# Design review: a nanobody against the strand face of LolB

The site on LolB, an outer-membrane lipoprotein from Bordetella petrii, poses a mixed chemical problem. Its β-strands display arginines and glutamines among small hydrophobic side chains, so a binder has to cover nonpolar surface while accommodating the charged and polar groups beside it. Every structure and binding effect described here is computed, not measured.

Target sequence: CASVPDAPSGTAEGAFSRGGRFAITMTESSGEQQAVQGGFTWRDDGRRYQLDLTNPLGSTEARVEGRPGHATLTKADGTVLQADTPDALVEEALGSPVPVSGLRDWLRGRVADDAPAGKLQSDAQGRPLSFEQDGWQARLSRYDDQGPGLLVLQRTEPGRRIVVRLAVSQP

Starting nanobody: EVQLVESGGRLVRTGGSLRLSCAASGFTDDILFMGWFRQAPGKEREVVAAIFFDFGDTTHASFVKGRFTISRDNAKNTVYLQMNSLKPEDTAVYYCAASDDIFWGSADDYSYWGQGTQVTVSS

The predicted pose of the binder on its target:
């Protein structure tokens, strides 16, 4: 049987790790609301990334592993799903879209280079504060030397509005 | 310093309506949202509703089920709770609270509190 691989751990250029809490609010046009909250850990060795999503009790609900063009999601029960992008996989696991593809750059305080970005506003140091990319309105704040400590992301879809908030508490 | 002042609590009859206000001052850029809590005698504080400043999204406790609505005016420093179809079990001290966190459902999620305003609903 295959061993569980170690989490990515790199000293390579582009290595990155952040962790914290997330909260998602989804409001339907009827006014009905759903909320999901938990913890996240992002580990990235510059080539591949790993995103762990945990419930409020700290148990892992899903692990997303990927690179551009390929992603897998492993559920707590061992079910494995694959897709070209991670966003649909996380939606299946959490019931809400989450822009995992964009988060790889946004968690570092960068706008992704592979898609158009609009309405970019930056601070005096050139760090992004707000922009639109991939259908999301993003607001980044509470920067430290590694990136934003708070990300607030909004998407309006037919029939619903989604707000995703990530609060970083670990480098 | 952050200060929150509730107003508008009073005696109303069952089925009536009431609007509470919370005037806020001294907010830092870190404050993300405000909420309303209530505390009936002998009970713990429970969240009623919350509103985030960034995109204006709101949440409401299931027990209010469309009867109460949280809102914020364009000045961004006053939050309201519109309370309709009031019942005697809504009798409580209502508190305004503010937070720099992203979780909203527990009193422990909030760092700043007002002193409360009494709402009493008579039969």
């Amino acid at each position: 049987c295959a061993s569980v691989p170690d989490a990515p751990s790199g000293t390579a250029e582009g290595a990155f790790s952040r962790g914290g809490r997330f909260a998602i609010t989804m409001t339907e046009s009827s006014g009905e609301q759903q909320a999901v909250q938990g913890g996240f850990t992002w580990r990235d060795d510059g080539r591949r990334y790993q995103l762990d999503l945990t419930n409020p009790l700290g148990s892992t609900e899903a692990r997303v592993e990927g690179r551009p063009g390929h992603a897998t999601l492993t559920k707590a029960d061992g079910t494995v799903l694959q897709a070209d992008t991670p966003d649909a996989l996380v939606e299946e696991a959490l019931g809400s879209p989450v822009p995992v593809s964009g988060l790889r750059d946004w968690l570092r305080g960068r706008v992704a280079d592979d898609a158009p970005a609009g309405k970019l506003q930056s601070d005096a140091q050139g760090r992004p504060l707000s922009f639109e990319q991939d259908g999301w309105q993003a607001r980044l704040s509470r920067y430290d030397d590694q990136g934003p400590g708070l990300l607030v992301l909004q998407r309006t879809e037919p029939g619903r509005r989604i707000v995703v908030r990530l609060a970083v508490s670990q480098p | 310093e952050v200060q929150l002042v509730e107003s508008g609590g009073r005696l109303v009859r069952t089925g009536g309506s009431l609007r509470l206000s919370c005037a806020a001052s001294g907010f830092t850029d870190d404050i993300l949202f405000m909420g309303w809590f209530r505390q009936a005698p002998g009970k713990e504080r429970e969240v009623v509703a919350a509103i985030f400043f960034d995109f204006g999204d709101t949440t409401h406790a299931s027990f209010v089920k469309g009867r109460f609505t949280i809102s914020r005016d364009n000045a961004k420093n006053t939050v309201y709770l519109q309370m309709n179809s009031l019942k005697p079990e809504d009798t409580a001290v209502y508190y305004c609270a503010a937070s720099d966190d992203i979780f909203w459902g527990s009193a422990d999620d909030y760092s700043y509190w007002g002193q409360g305003t009494q709402v009493t609903v008579s039969s």

Numbering runs sequentially along each chain and follows no antibody scheme. The starting nanobody is the first lead. Its CDR2 lies over target R139, V152, V163 and R165, its CDR3 covers target R21 through A23, and its CDR1 reaches target R142 and L150.

## 1. D30→S

Binder D30, in CDR1, makes a backbone hydrogen bond to target R142. The mutation to serine is predicted to be tolerated, and the lead is unchanged. S30 keeps the bond, which suggests that this contact does not need an acidic side chain.

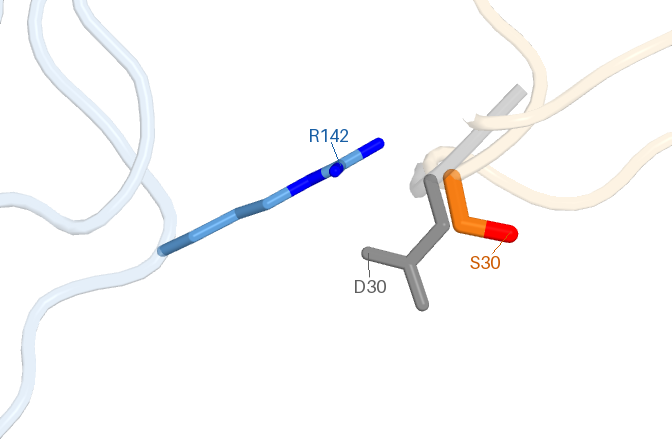
D30→S beside target R142, with the old side chain gray, the new one orange and target residues blue. Here and below, any dashes link polar atoms that lie close in one sampled model; some don't hold up in repeat predictions, and the text doesn't count them.

## 2. I102→V

Binder I102, in CDR3, rests against target R21, F22, A23, R165, L166 and A167. With valine in its place, the modelled interaction is about as strong as before, and the mutation is not kept. V102 loses F22 and L166 but holds the rest, so a smaller branched side chain apparently covers enough of the patch.

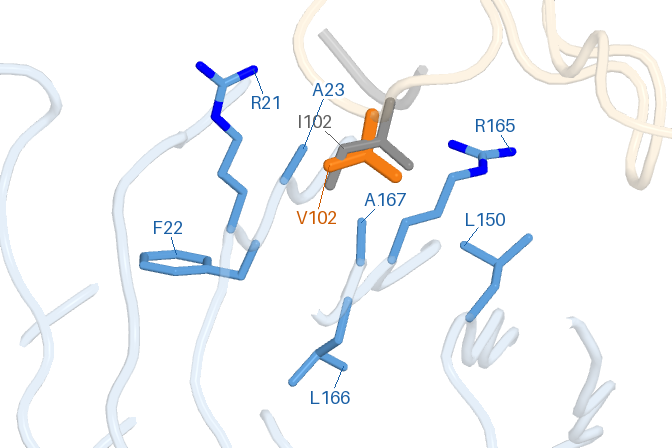
I102→V among target R21, F22, A23, R165, L166 and A167.

## 3. D54→W and G56→W

In CDR2, binder D54 forms a salt bridge with target R165, touches V152 and makes a backbone hydrogen bond to R139. Binder G56 only grazes target R161. Replacing both with tryptophan is predicted to be severely damaging, and the candidate is dropped. The new residues cannot be placed reliably, so there are no contacts to interpret. Crowding or the loss of glycine's flexibility could be responsible.

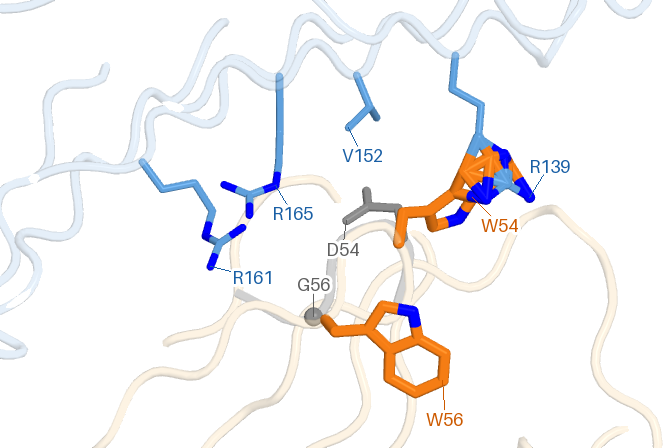
D54→W and G56→W with target R139, V152, R161 and R165.

## 4. I102→V and S111→D

This candidate again shortens binder I102, on the patch around target A23, and adds an aspartate at CDR3 residue S111, which has no lasting target contact. It comes out level with the current lead in the prediction and is not adopted. V102 gives up only target L166, and D111 finds no steady partner. Comparison with candidate 2 suggests that S111→D does little.

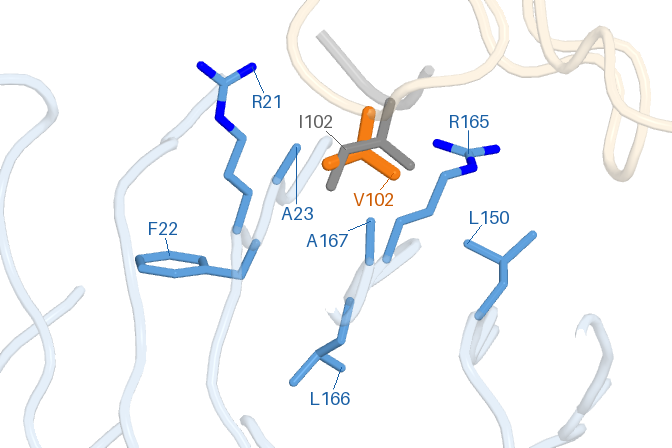
I102→V with target R21, F22, A23, L150, R165, L166 and A167.

## 5. D30→S, L32→V and D100→L

Binder D30 in CDR1 and D100 in CDR3 make backbone hydrogen bonds to target R142, while binder L32 leans on target L150. The predicted effect of the three mutations is negative, so the lead stands. Both backbone bonds survive, but V32 hardly reaches L150, and binder F55 and D57 lose some contacts. Poorer packing or less negative charge near R142 could explain the result, though the mutations cannot be separated.

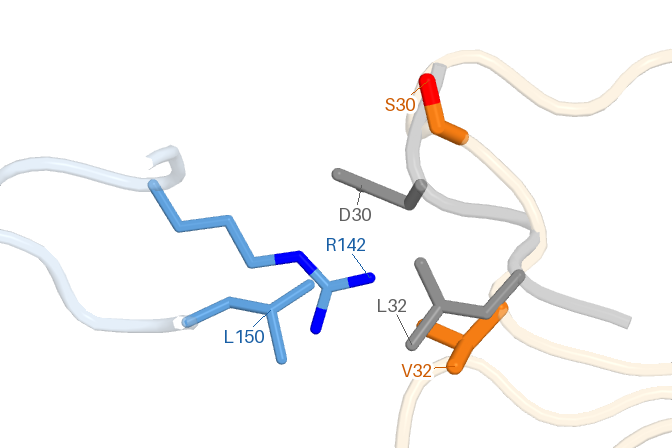
L32→V and D30→S near target R142 and L150.

## 6. D30→Y and T59→S

Tyrosine replaces binder D30, the backbone partner of target R142, and serine replaces CDR2 residue T59, which brushes target T25 and Q33. The pair comes out behind in the prediction and is set aside. Y30 keeps the backbone bond, S59 hydrogen bonds to Q33, and binder K65 pairs with target E32, while binder I102 loses target L166. These contacts do not readily explain the decline.

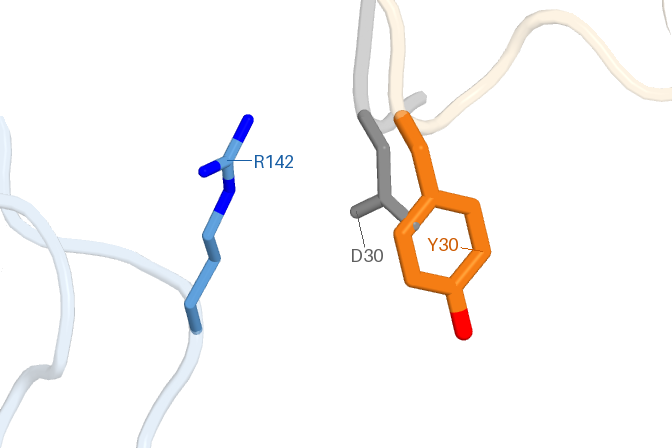
D30→Y next to target R142.

## 7. D54→L and T59→N

Binder D54, which contacts target R139, V152 and R165, becomes leucine, and binder T59, at the edge of target T25 and Q33, becomes asparagine. The predicted effect is neutral, and neither mutation is retained. L54 lies against R139 and V152 without the salt bridge or backbone bond, and N59 hydrogen bonds to T25. Either the lost bonds matter little or the new contacts offset them.

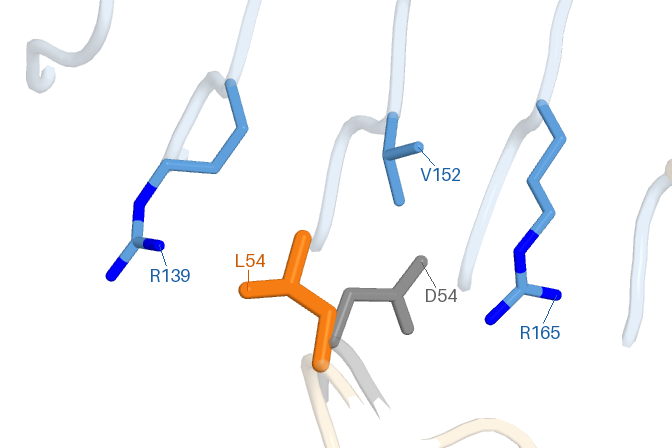
D54→L with target R139, V152 and R165.

## 8. F103→W and S111→D

In CDR3, binder F103 sits against target R21, A23 and Q37, whereas binder S111 has no steady partner. With tryptophan and aspartate at these positions, the modelled interaction gets stronger, and this candidate becomes the current lead.

W103 covers target R21, Q37, G38 and P56 and hydrogen bonds to the backbone of F22 and G38. Its indole offers a broader surface than phenylalanine and adds an NH donor. Tryptophan is the likely source of the gain, since D111 makes no stable contact and had no evident effect in candidate 4.

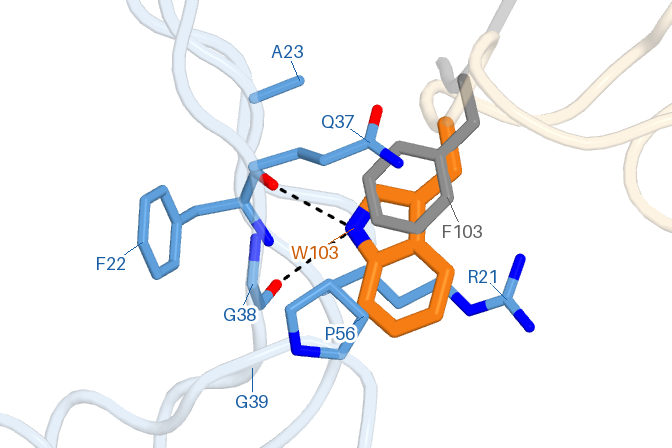
F103→W among target R21, F22, A23, Q37, G38 and P56.

## 9. F55→Y

In the current lead, CDR2 residue F55 lies across target R139, V152, Q154 and V163. The change to tyrosine is predicted to be advantageous and is carried forward. Y55 preserves that packing and adds hydrogen bonds to target Q137 and R139. The hydroxyl probably suits the polar rim of this patch while the ring still covers the valines. Elsewhere, binder D109 gains a salt bridge with target R21, which may also contribute.

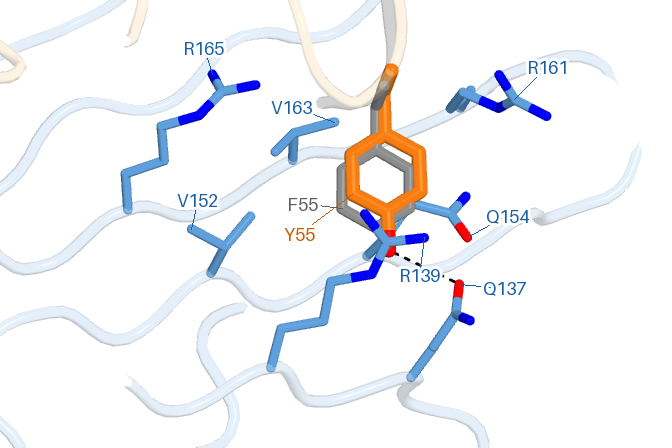
F55→Y with target Q137, R139, V152, Q154 and V163.

## 10. I102→V, W103→Y and W104→F

Three adjacent CDR3 residues change together. Binder I102 covers the patch around target A23, W103 bonds to the backbone of target F22 and G38, and W104 touches target A35 and hydrogen bonds to Q37. The modelled interaction gets weaker, and the lead is unchanged.

V102 loses target L166, Y103 bonds to the backbone of target G38 and G39, and F104 keeps the backbone bond to Q37 but loses the side-chain one. All three side chains shrink, which may loosen the fit, but none can be blamed alone.

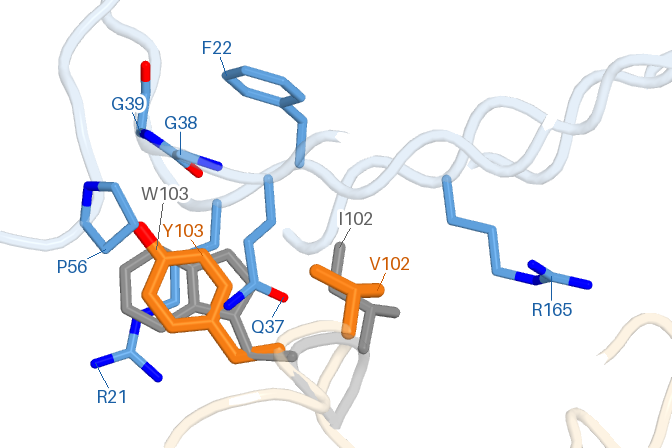
I102→V and W103→Y with target R21, F22, Q37, G38, G39, P56 and R165.

## 11. Y55→A and I102→V

Binder Y55, which bonds to target Q137 and R139 and covers V152, Q154 and V163, is cut back to alanine. Binder I102, over target A23 and its neighbours, becomes valine. This candidate falls behind the current lead in the prediction and is discarded. A55 reaches only V163, and V102 again loses target L166. Because valine was tolerated in the starting design, removal of the phenol is the more likely cause.

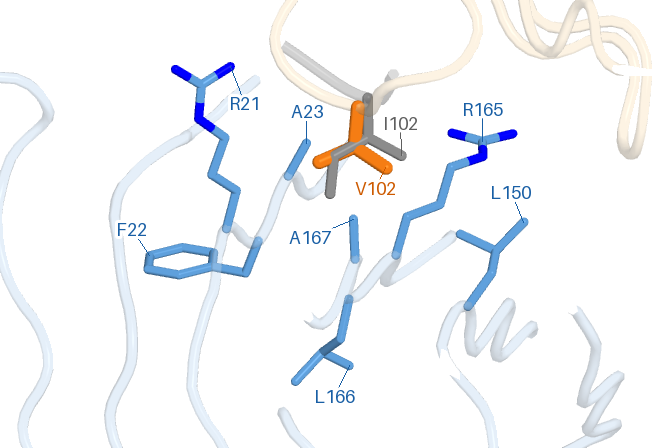
I102→V against target R21, F22, A23, R165, L166 and A167.

## 12. D101→Y and D109→W

CDR3 residues D101 and D109 both form salt bridges with target R21. Making them aromatic has a strongly negative predicted effect, and the lead stays. Both rings lie against R21, and Y101 hydrogen bonds to it and touches target A167, but the salt bridges are gone. Binder Y55 also loses its hydrogen bonds. Aromatic contact seems a poor substitute for charge pairing here, although the added bulk may also disturb the fit.

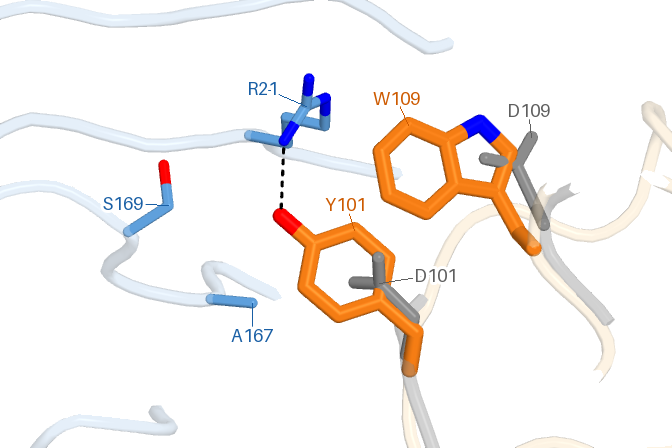
D101→Y and D109→W near target R21, A167 and S169.

## 13. G105→D

Binder G105, in CDR3, makes only glancing contact with target Q37. Aspartate is predicted to be tolerated, without displacing the current lead. D105 hydrogen bonds to Q37, while binder W104 gains packing but loses its own side-chain bond to that glutamine. One polar contact may simply replace another.

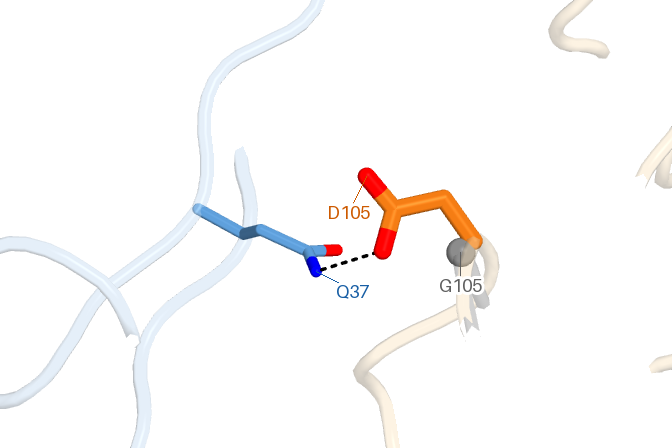
G105→D beside target Q37.

## 14. F33→L, G105→D and D108→E

The same mutation beside target Q37 is combined with changes at binder F33 in CDR1 and D108 in CDR3, neither of which touches the target consistently. The candidate comes out slightly ahead in the prediction and becomes the current lead. D105 again bonds to Q37, while L33 and E108 make no steady contact. Since G105→D alone was neutral, the contacts leave this small gain unexplained.

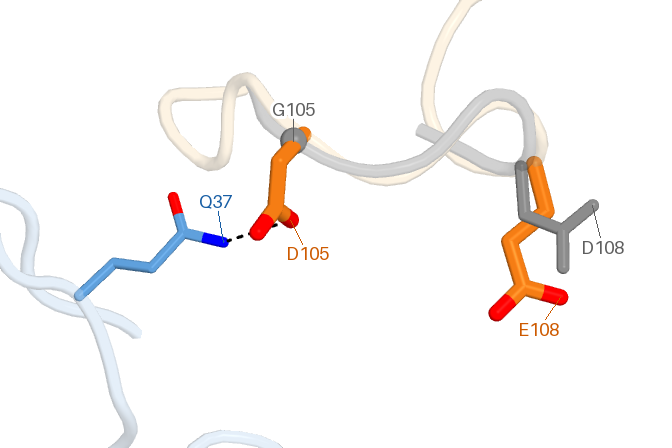
G105→D and D108→E with target Q37.

## The resulting design

Candidate 14 is the best overall and comes out far ahead of the starting nanobody in the prediction. It carries F33→L, F55→Y, F103→W, G105→D, D108→E and S111→D.

Final sequence: EVQLVESGGRLVRTGGSLRLSCAASGFTDDILLMGWFRQAPGKEREVVAAIFFDYGDTTHASFVKGRFTISRDNAKNTVYLQMNSLKPEDTAVYYCAASDDIWWDSAEDYDYWGQGTQVTVSS

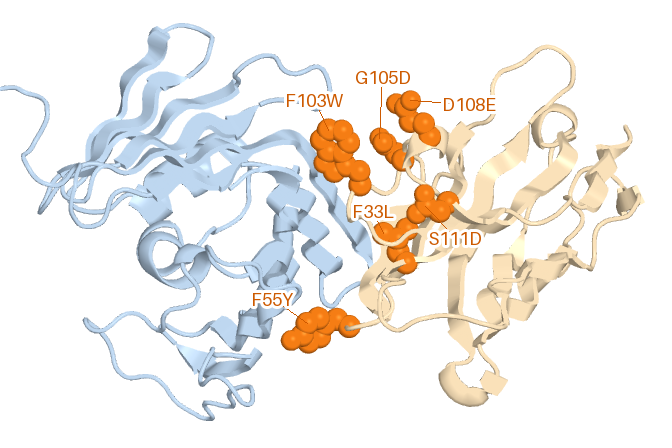
The final complex, with the target pale blue, the binder pale orange and side chains that differ from the start as orange spheres.

## What this target wants from a binder

The predictions favor aromatic side chains that both pack and hydrogen bond: tryptophan at binder position 103, reaching the backbone of target F22 and G38, and tyrosine at binder position 55, against target R139 and the nearby valines. Binder position 102 suits a branched hydrophobic residue, with valine tolerated alone but offering no advantage over isoleucine.

They also favor acidic residues at binder positions 101 and 109, facing target R21. Binder D54 and D57 pair with target R165, although leucine at 54 is tolerated alongside T59→N. Target R142 is held by backbone bonds that persist when the binder's side chains change.

The combinations to avoid are aromatics in place of both acids facing R21 and tryptophans at binder positions 54 and 56. Candidates that shrink binder residue 32, residue 55 or the stretch from 102 to 104 also fall behind in the prediction, though each carries more than one mutation.